# Substitutions in a minibinder against Lambda recombination protein

The starting design is a 94-residue minibinder that lays its second and third helices against Lambda recombination protein, a target from a viral metagenome. The target sequence may represent a single domain.

Starting design: DYVEQFERLRQRLERLARTYVEARRSGDGERVKERLWRDVQRVRREMRDLREEFDKHRESSSSSSANPPRDSEVTSAYRQVWFLLRRAFYLLDA

Target: MKITKLDALFSRYVRLLADGRCGKCGKHVGYENLATAHFYGRIRHTVRWDIRNVVALCNPCHYWLDVNPLAKSSFMYEVLSKEEIRELNRIANLTTKDYPIDKEALVKKFREGIKRLWEE

Predicted starting complex, target first:
């Protein structure tokens, strides 16, 4: 299973859930103009495909949070509970040996999720 | 008015999440999951429709009579419902 296929499915799921709107400013920019922004970077594979770790954002909001670390941290606490942040932090600091990622199970999950969002 | 409508959606999502957590604790999580999934999707559709309605009203009153602080309150209320919706999706997918 190629990571690029899993990334594409995950991004599609996250962006469909957003209904074309930026998760920070709320403006409707359309599905094609949303990015799937990660709180913990994509290099951390234990959380790379975790819905808690991402928000669909328009390009201006994505850039703003990337260059304003305190604002990004504050936004994370708006989006997630303290418990969720603690759990993401814990998982993000594990290796895939200690926290294995079943990529085939994730593909199946995101395909089913996309189907549910589309059929509604 | 819009703030109150989004607040009612937020309260519905909180009740749905509580129902699921309680069902999981009693071993009934899988049994209720499909119904709760449908209910969460219904809230999602209502959120979308309500936000679109708000946007149309704001667009049609783009004159100087617009109320930016009230519009900001509506946008904030929308975001709170949206964050809970994401949490509900996570809980049901887990």
């Amino acid at each position: 299973m190629k990571i690029t296929k899993l990334d594409a499915l995950f991004s599609r799921y996250v962006r469909l859930l957003a209904d074309g709107r930026c998760g920070k400013c709320g403006k409707h920019v359309g599905y094609e103009n949303l990015a799937t922004a990660h709180f913990y970077g994509r290099i951390r594979h234990t959380v790379r495909w975790d819905i808690r770790n991402v928000v669909a954002l328009c390009n201006p909001c994505h850039y703003w949070l990337d260059v304003n670390p305190l604002a990004k941290s504050s936004f994370m606490y708006e989006v997630l509970s303290k418990e969720e942040i603690r759990e993401l932090n814990r998982i993000a600091n594990l290796t895939t040996k200690d926290y294995p990622i079943d990529k085939e199970a994730l593909v199946k999950k995101f395909r089913e999720g996309i189907k549910r969002l589309w059929e509604e | 008015d819009y703030v109150e409508q989004f607040e009612r959606l937020r309260q519905r999502l909180e009740r749905l999440a509580r129902t699921y957590v309680e069902a999981r604790r009693s071993g009934d999580g899988e049994r209720v999951k499909e119904r709760l999934w449908r209910d969460v999707q219904r809230v999602r559709r209502e959120m979308r429709d309500l936000r679109e309605e708000f946007d149309k009203h704001r667009e049609s009153s783009s004159s100087s009579s617009a109320n930016p602080p009230r519009d900001s309150e509506v946008t904030s209320a929308y975001r709170q419902v949206w964050f809970l919706l994401r949490r509900a999706f996570y809980l049901l997918d887990a």

Helix 2 makes mostly charged contacts: binder E34 pairs with target R116, binder R44 and R48 with target D19 and E120, and binder D55 with target R21. Helix 3 sets the aromatic W82, F83, F89 and Y90 against a target surface that includes L17, A18, I51, V79 and L117.

All structures and effects here come from computational prediction, and none is confirmed by experiment. Each mutant is made from and compared with the reference, the best design so far.

## D55S

Problem: What happens when serine replaces D55 in helix 2?

Solution: D55S comes out far behind in the prediction. Aspartate forms a salt bridge with target R21, whereas the neutral serine only grazes it. Losing that charge pair is the likely cost.

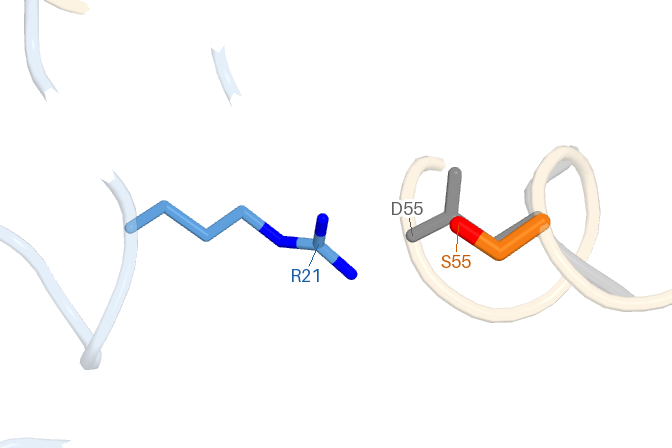
D55S beside target R21, with the old side chain gray, the new one orange and target residues blue. These views use one predicted model apiece and draw its polar contacts as dashes; a bond that most other predictions lack is treated as absent in the text.

## Y90L

Problem: How does leucine compare with Y90 in helix 3?

Solution: Y90L underperforms in silico. Both side chains rest against target I51 and R52, but leucine loses the hydrogen bond to R52. That bond, the broader ring or both may matter.

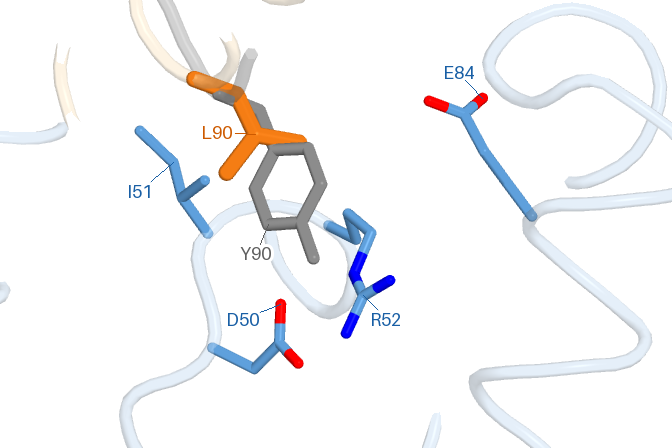
Y90L with target D50, I51, R52 and E84.

## E52D

Problem: What follows from shortening E52 in helix 2 to aspartate?

Solution: E52D is predicted to weaken binding. Glutamate has no stable target contact, while aspartate gains a salt bridge to target R21. The contacts do not explain the setback.

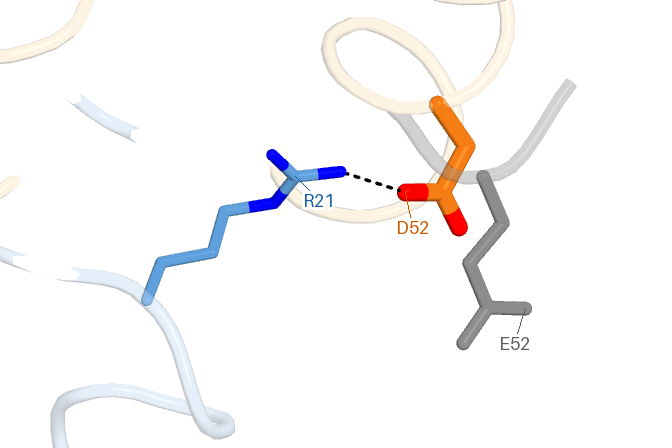
E52D near target R21.

## R44Y

Problem: How does tyrosine fare in place of R44 in helix 2?

Solution: R44Y is predicted to be very damaging. Arginine pairs with target D19 and E120, hydrogen-bonds to the backbone of target L16 and leans on target L117. Tyrosine keeps only the L117 contact, and binder R48 also loses its bridge to D19. A new hydrogen bond from binder W82 to the target L17 backbone apparently cannot offset the lost charge pairing.

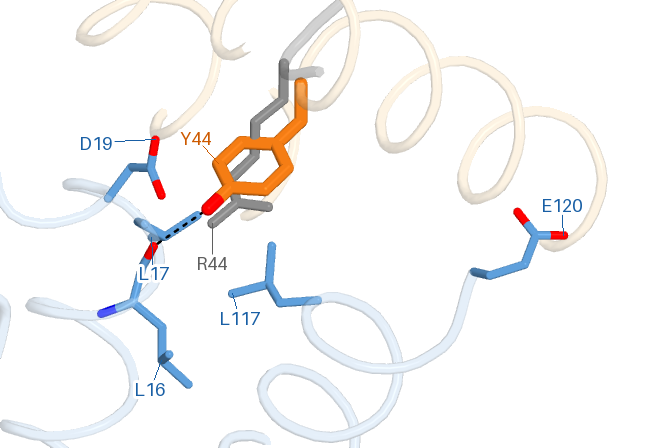
R44Y among target L16, L17, D19, L117 and E120.

## R48H

Problem: What does histidine do one turn along, at R48?

Solution: R48H underperforms by a wide margin in silico. Salt bridges to target D19 and E120 give way to simple contact with D19, alongside shifts in helix 3 contacts. Shorter and mostly neutral, histidine is probably a poor partner for these acids.

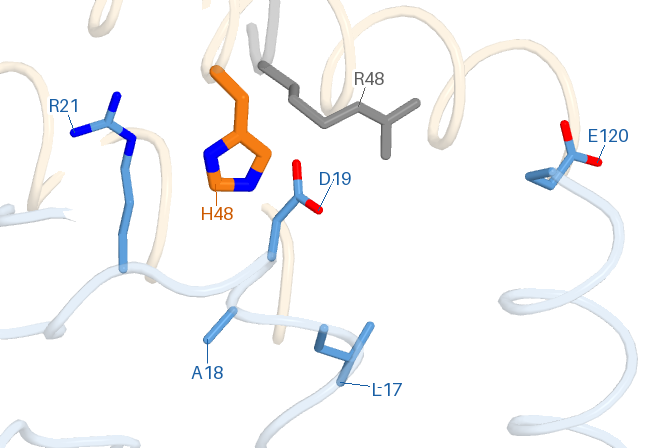
R48H with target L17, A18, D19, R21 and E120.

## D55V

Problem: What if D55 becomes a nonpolar valine?

Solution: D55V is predicted to weaken binding greatly. The salt bridge to target R21 disappears, valine finds no lasting partner, and binder Y78 also leaves R21. Binder E52 pairs with R21 instead, without rescuing the mutant. Together with D55S, this suggests that the acid is best placed at position 55.

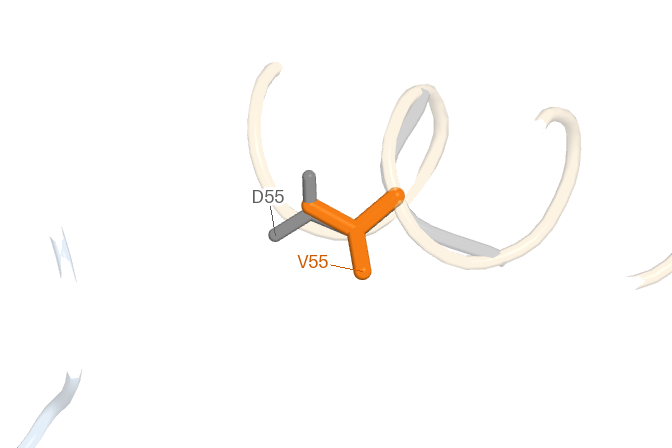
D55V with the old binder overlaid on the new pose and no target residue near enough to draw.

## R44V

Problem: How does the design respond to valine at R44?

Solution: R44V comes out behind in the prediction. Valine still touches target L117 but gives up the polar bonds to target L16, D19 and E120. The setback is smaller than with tyrosine, perhaps because binder R48 and R79 gain hydrogen bonds to the target backbone.

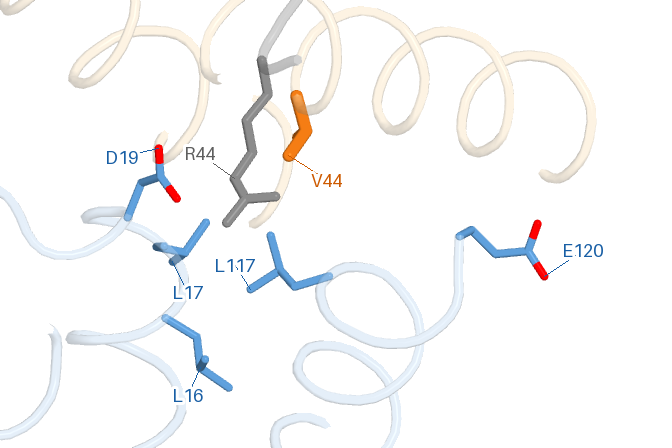
R44V among target L16, L17, D19, L117 and E120.

## F83Q

Problem: What happens when glutamine replaces F83 in helix 3?

Solution: F83Q outperforms in silico and becomes the reference. Phenylalanine lies against target E78 and V79. Glutamine keeps the V79 contact and hydrogen-bonds to the E78 backbone, so an amide may suit this partly polar spot. Binder R86 also moves its backbone hydrogen bonding from target I51 and V54 to V79, which could contribute.

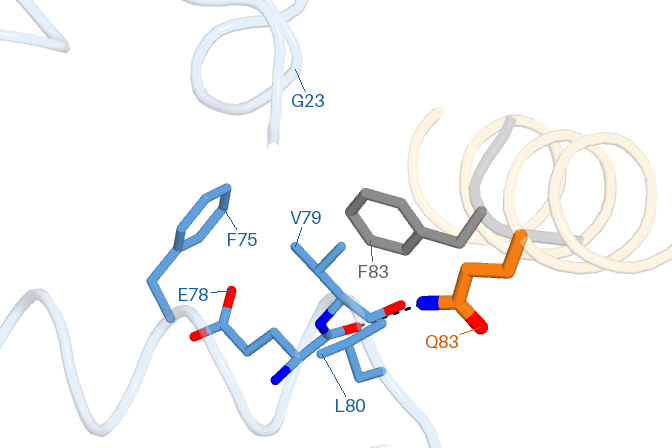
F83Q with target G23, F75, E78, V79 and L80.

## Q41D

Problem: With F83Q in place, what does aspartate do at Q41 in helix 2?

Solution: Q41D falls far behind in the prediction. Glutamine hydrogen-bonds to the backbone of target R116 and contacts target E120, while aspartate hardly reaches target L117 and E120. Binder R44 and R48 also lose their bonds to target L16 and D19, respectively. Plausibly, the substitution both removes a hydrogen-bond donor and puts negative charge near an acidic patch.

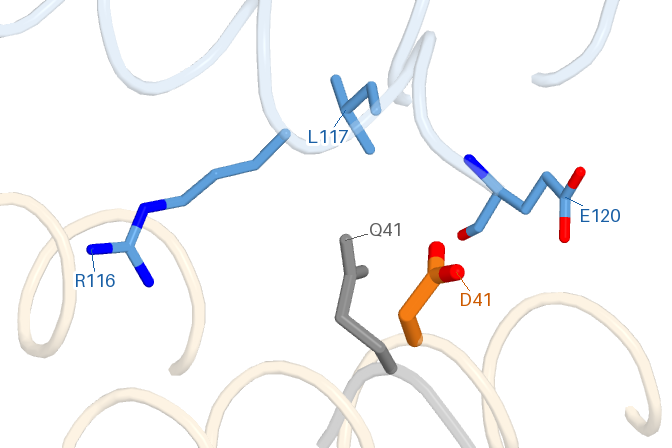
Q41D near target R116, L117 and E120.

## Y90A

Problem: What is the effect of alanine at Y90?

Solution: Y90A is predicted to be severely damaging. Alanine only brushes target I51 and loses both the packing and the hydrogen bond with target R52. Since leucine costs less, side-chain bulk appears important here.

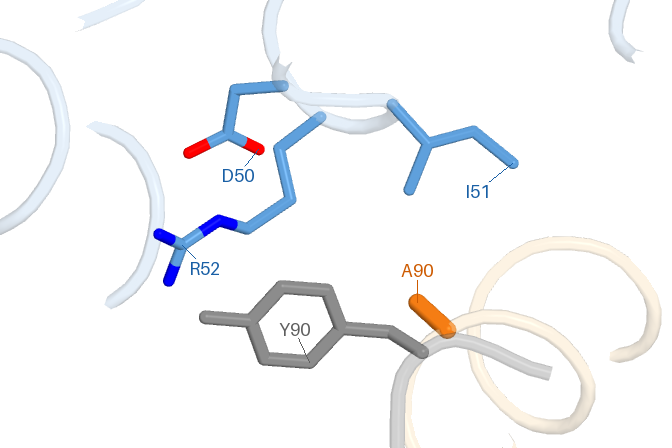
Y90A with target D50, I51 and R52.

## R45K

Problem: How does lysine compare with R45 in helix 2?

Solution: R45K is predicted to be tolerated, with no clear gain, so the reference stays. Arginine rests against target E120, while lysine makes no consistent contact. That contact seems dispensable, at least with the charge retained.

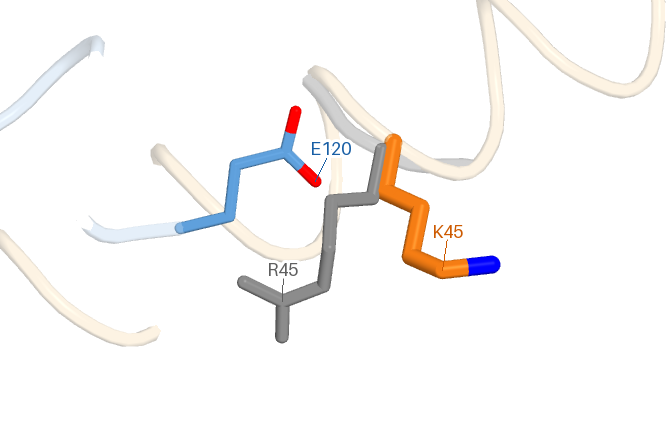
R45K near target E120.

## R87G

Problem: What if R87 in helix 3 becomes glycine?

Solution: R87G comes out about level in the prediction and is not kept. In this reference, arginine only skims target E84, as does glycine, so there is apparently little to lose.

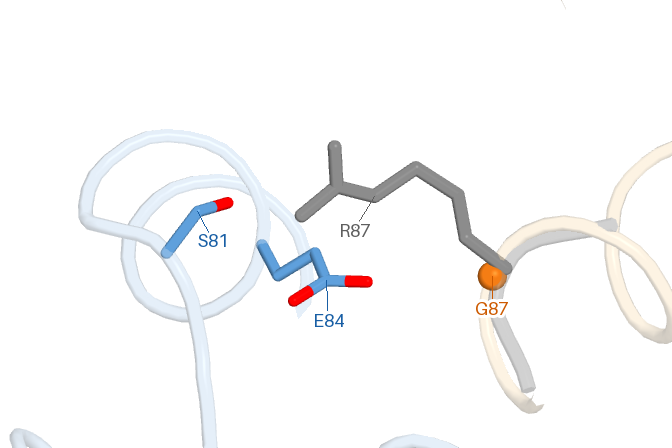
R87G beside target S81 and E84.

## D93T

Problem: How does threonine fare at D93, near the end of helix 3?

Solution: D93T underperforms the reference in silico. Aspartate hydrogen-bonds to target Y13 and sits against target K109. Threonine scarcely meets either, and probably offers too little in exchange.

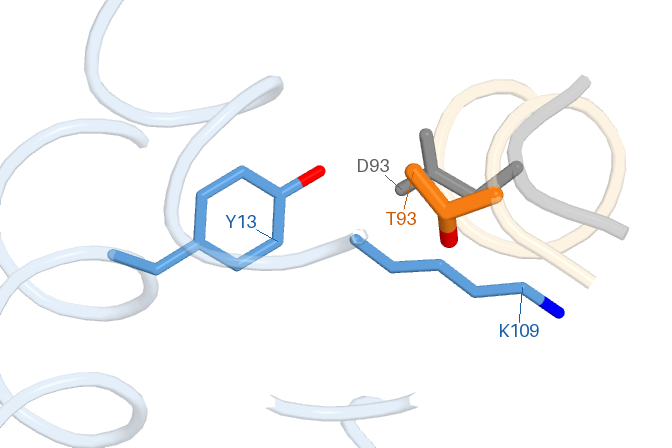
D93T with target Y13 and K109.

## D93L

Problem: How does leucine fare at the same position?

Solution: D93L is predicted to strengthen binding and joins F83Q in the reference. The hydrogen bond to target Y13 goes, but leucine nestles against target Y13, K109, E112 and G113. This broader nonpolar packing, which threonine lacks, likely outweighs the lost bond. Binder W82 and R86 also adjust their contacts.

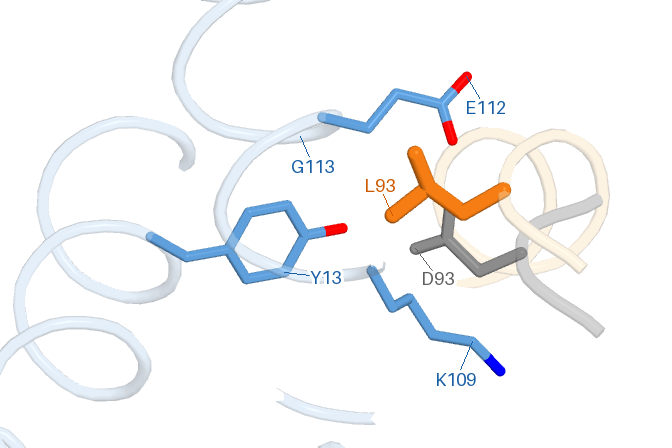
D93L with target Y13, K109, E112 and G113.

## R44S

Problem: In this new reference, what does serine do at R44?

Solution: R44S is predicted to weaken binding sharply. Serine loses both the salt bridge to target D19 and the contact with target L117, and binder Y78 and F89 shed some packing. All three replacements at position 44 remove the D19 bridge, which points to a need for positive charge.

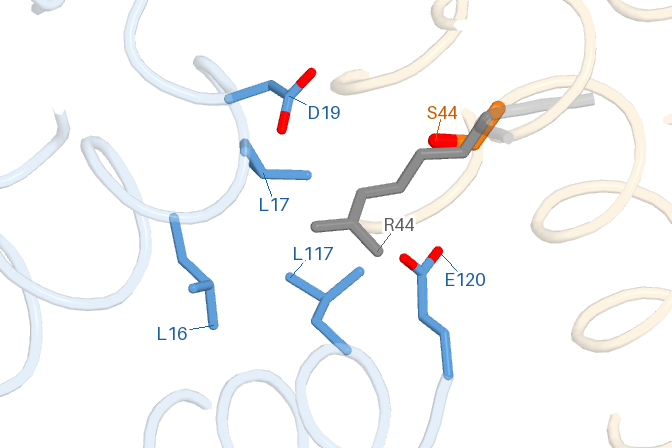
R44S among target L16, L17, D19, L117 and E120.

## R51H

Problem: What happens when histidine replaces R51 in helix 2?

Solution: R51H roughly matches the reference in silico and is not adopted. Arginine lies against target R21 despite their like charges, and hydrogen-bonds to the backbone of target G26. Histidine stays against R21 and hydrogen-bonds to it instead. Reduced repulsion and the exchange of bonds may balance out.

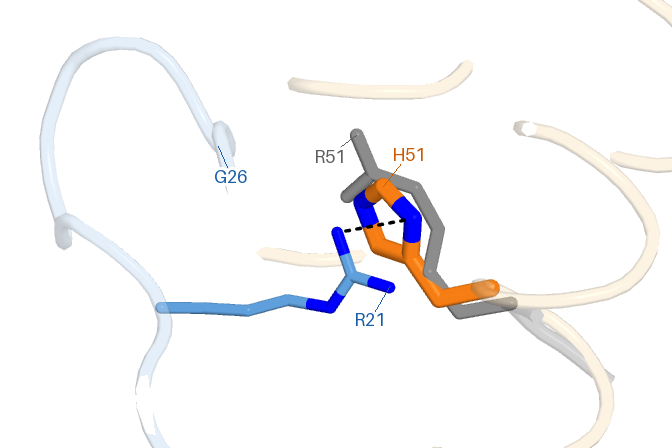
R51H beside target R21 and G26.

## R51K

Problem: What does lysine do at R51?

Solution: R51K is predicted to leave binding about the same, and the reference stands. Lysine reproduces arginine's contacts with target R21 and G26, including the close like charges. A new hydrogen bond from the backbone of binder A94 to target E112 brings no evident benefit.

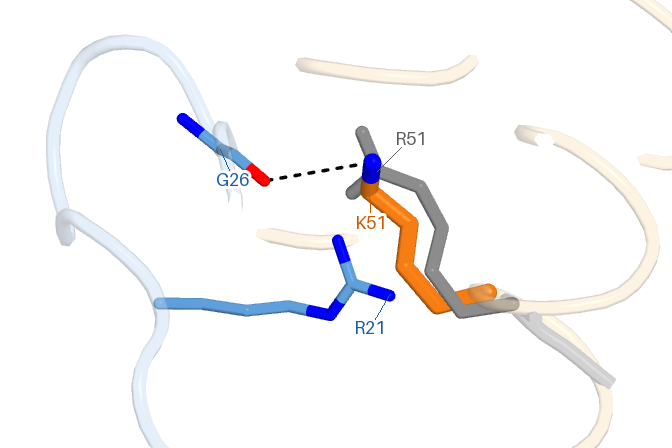
R51K beside target R21 and G26.

## The final design and what the target favors

The best design carries F83Q and D93L and comes out far ahead of the start in the prediction, with a confidently modelled interface.

Final design: DYVEQFERLRQRLERLARTYVEARRSGDGERVKERLWRDVQRVRREMRDLREEFDKHRESSSSSSANPPRDSEVTSAYRQVWQLLRRAFYLLLA

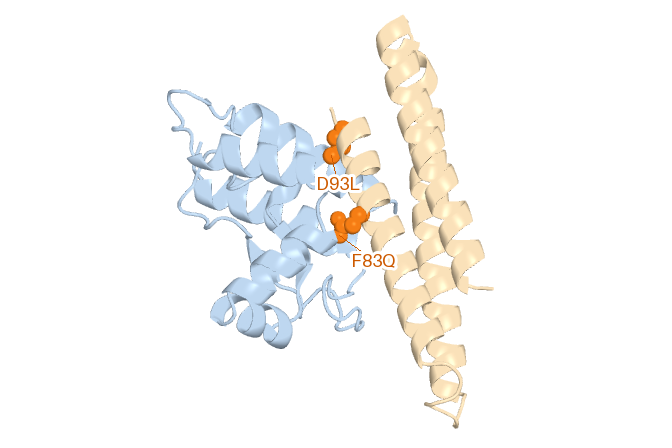
The final complex, with the target pale blue, the binder pale orange and the side chains changed by F83Q and D93L as orange spheres.

On helix 2, the predictions favor matched charges: arginines at 44 and 48 facing target D19, and aspartate at 55 facing target R21. They also prefer glutamine at 41, which reaches the backbone of target R116.

On helix 3, they favor a large side chain at 90 against target I51, with tyrosine the best tested, and leucine at 93 against target Y13 and its neighbors. Glutamine is preferred to phenylalanine at 83, although the final model retains only its contact with target V79, leaving the role of its hydrogen bond uncertain. Binder W82, R86 and F89 surround target L17 but are untested.

Positions 45, 51 and 87 accept the substitutions tried. The predictions argue against removing the charge at 44, 48 or 55, placing aspartate at 41 or 52, shrinking Y90, or using threonine at 93.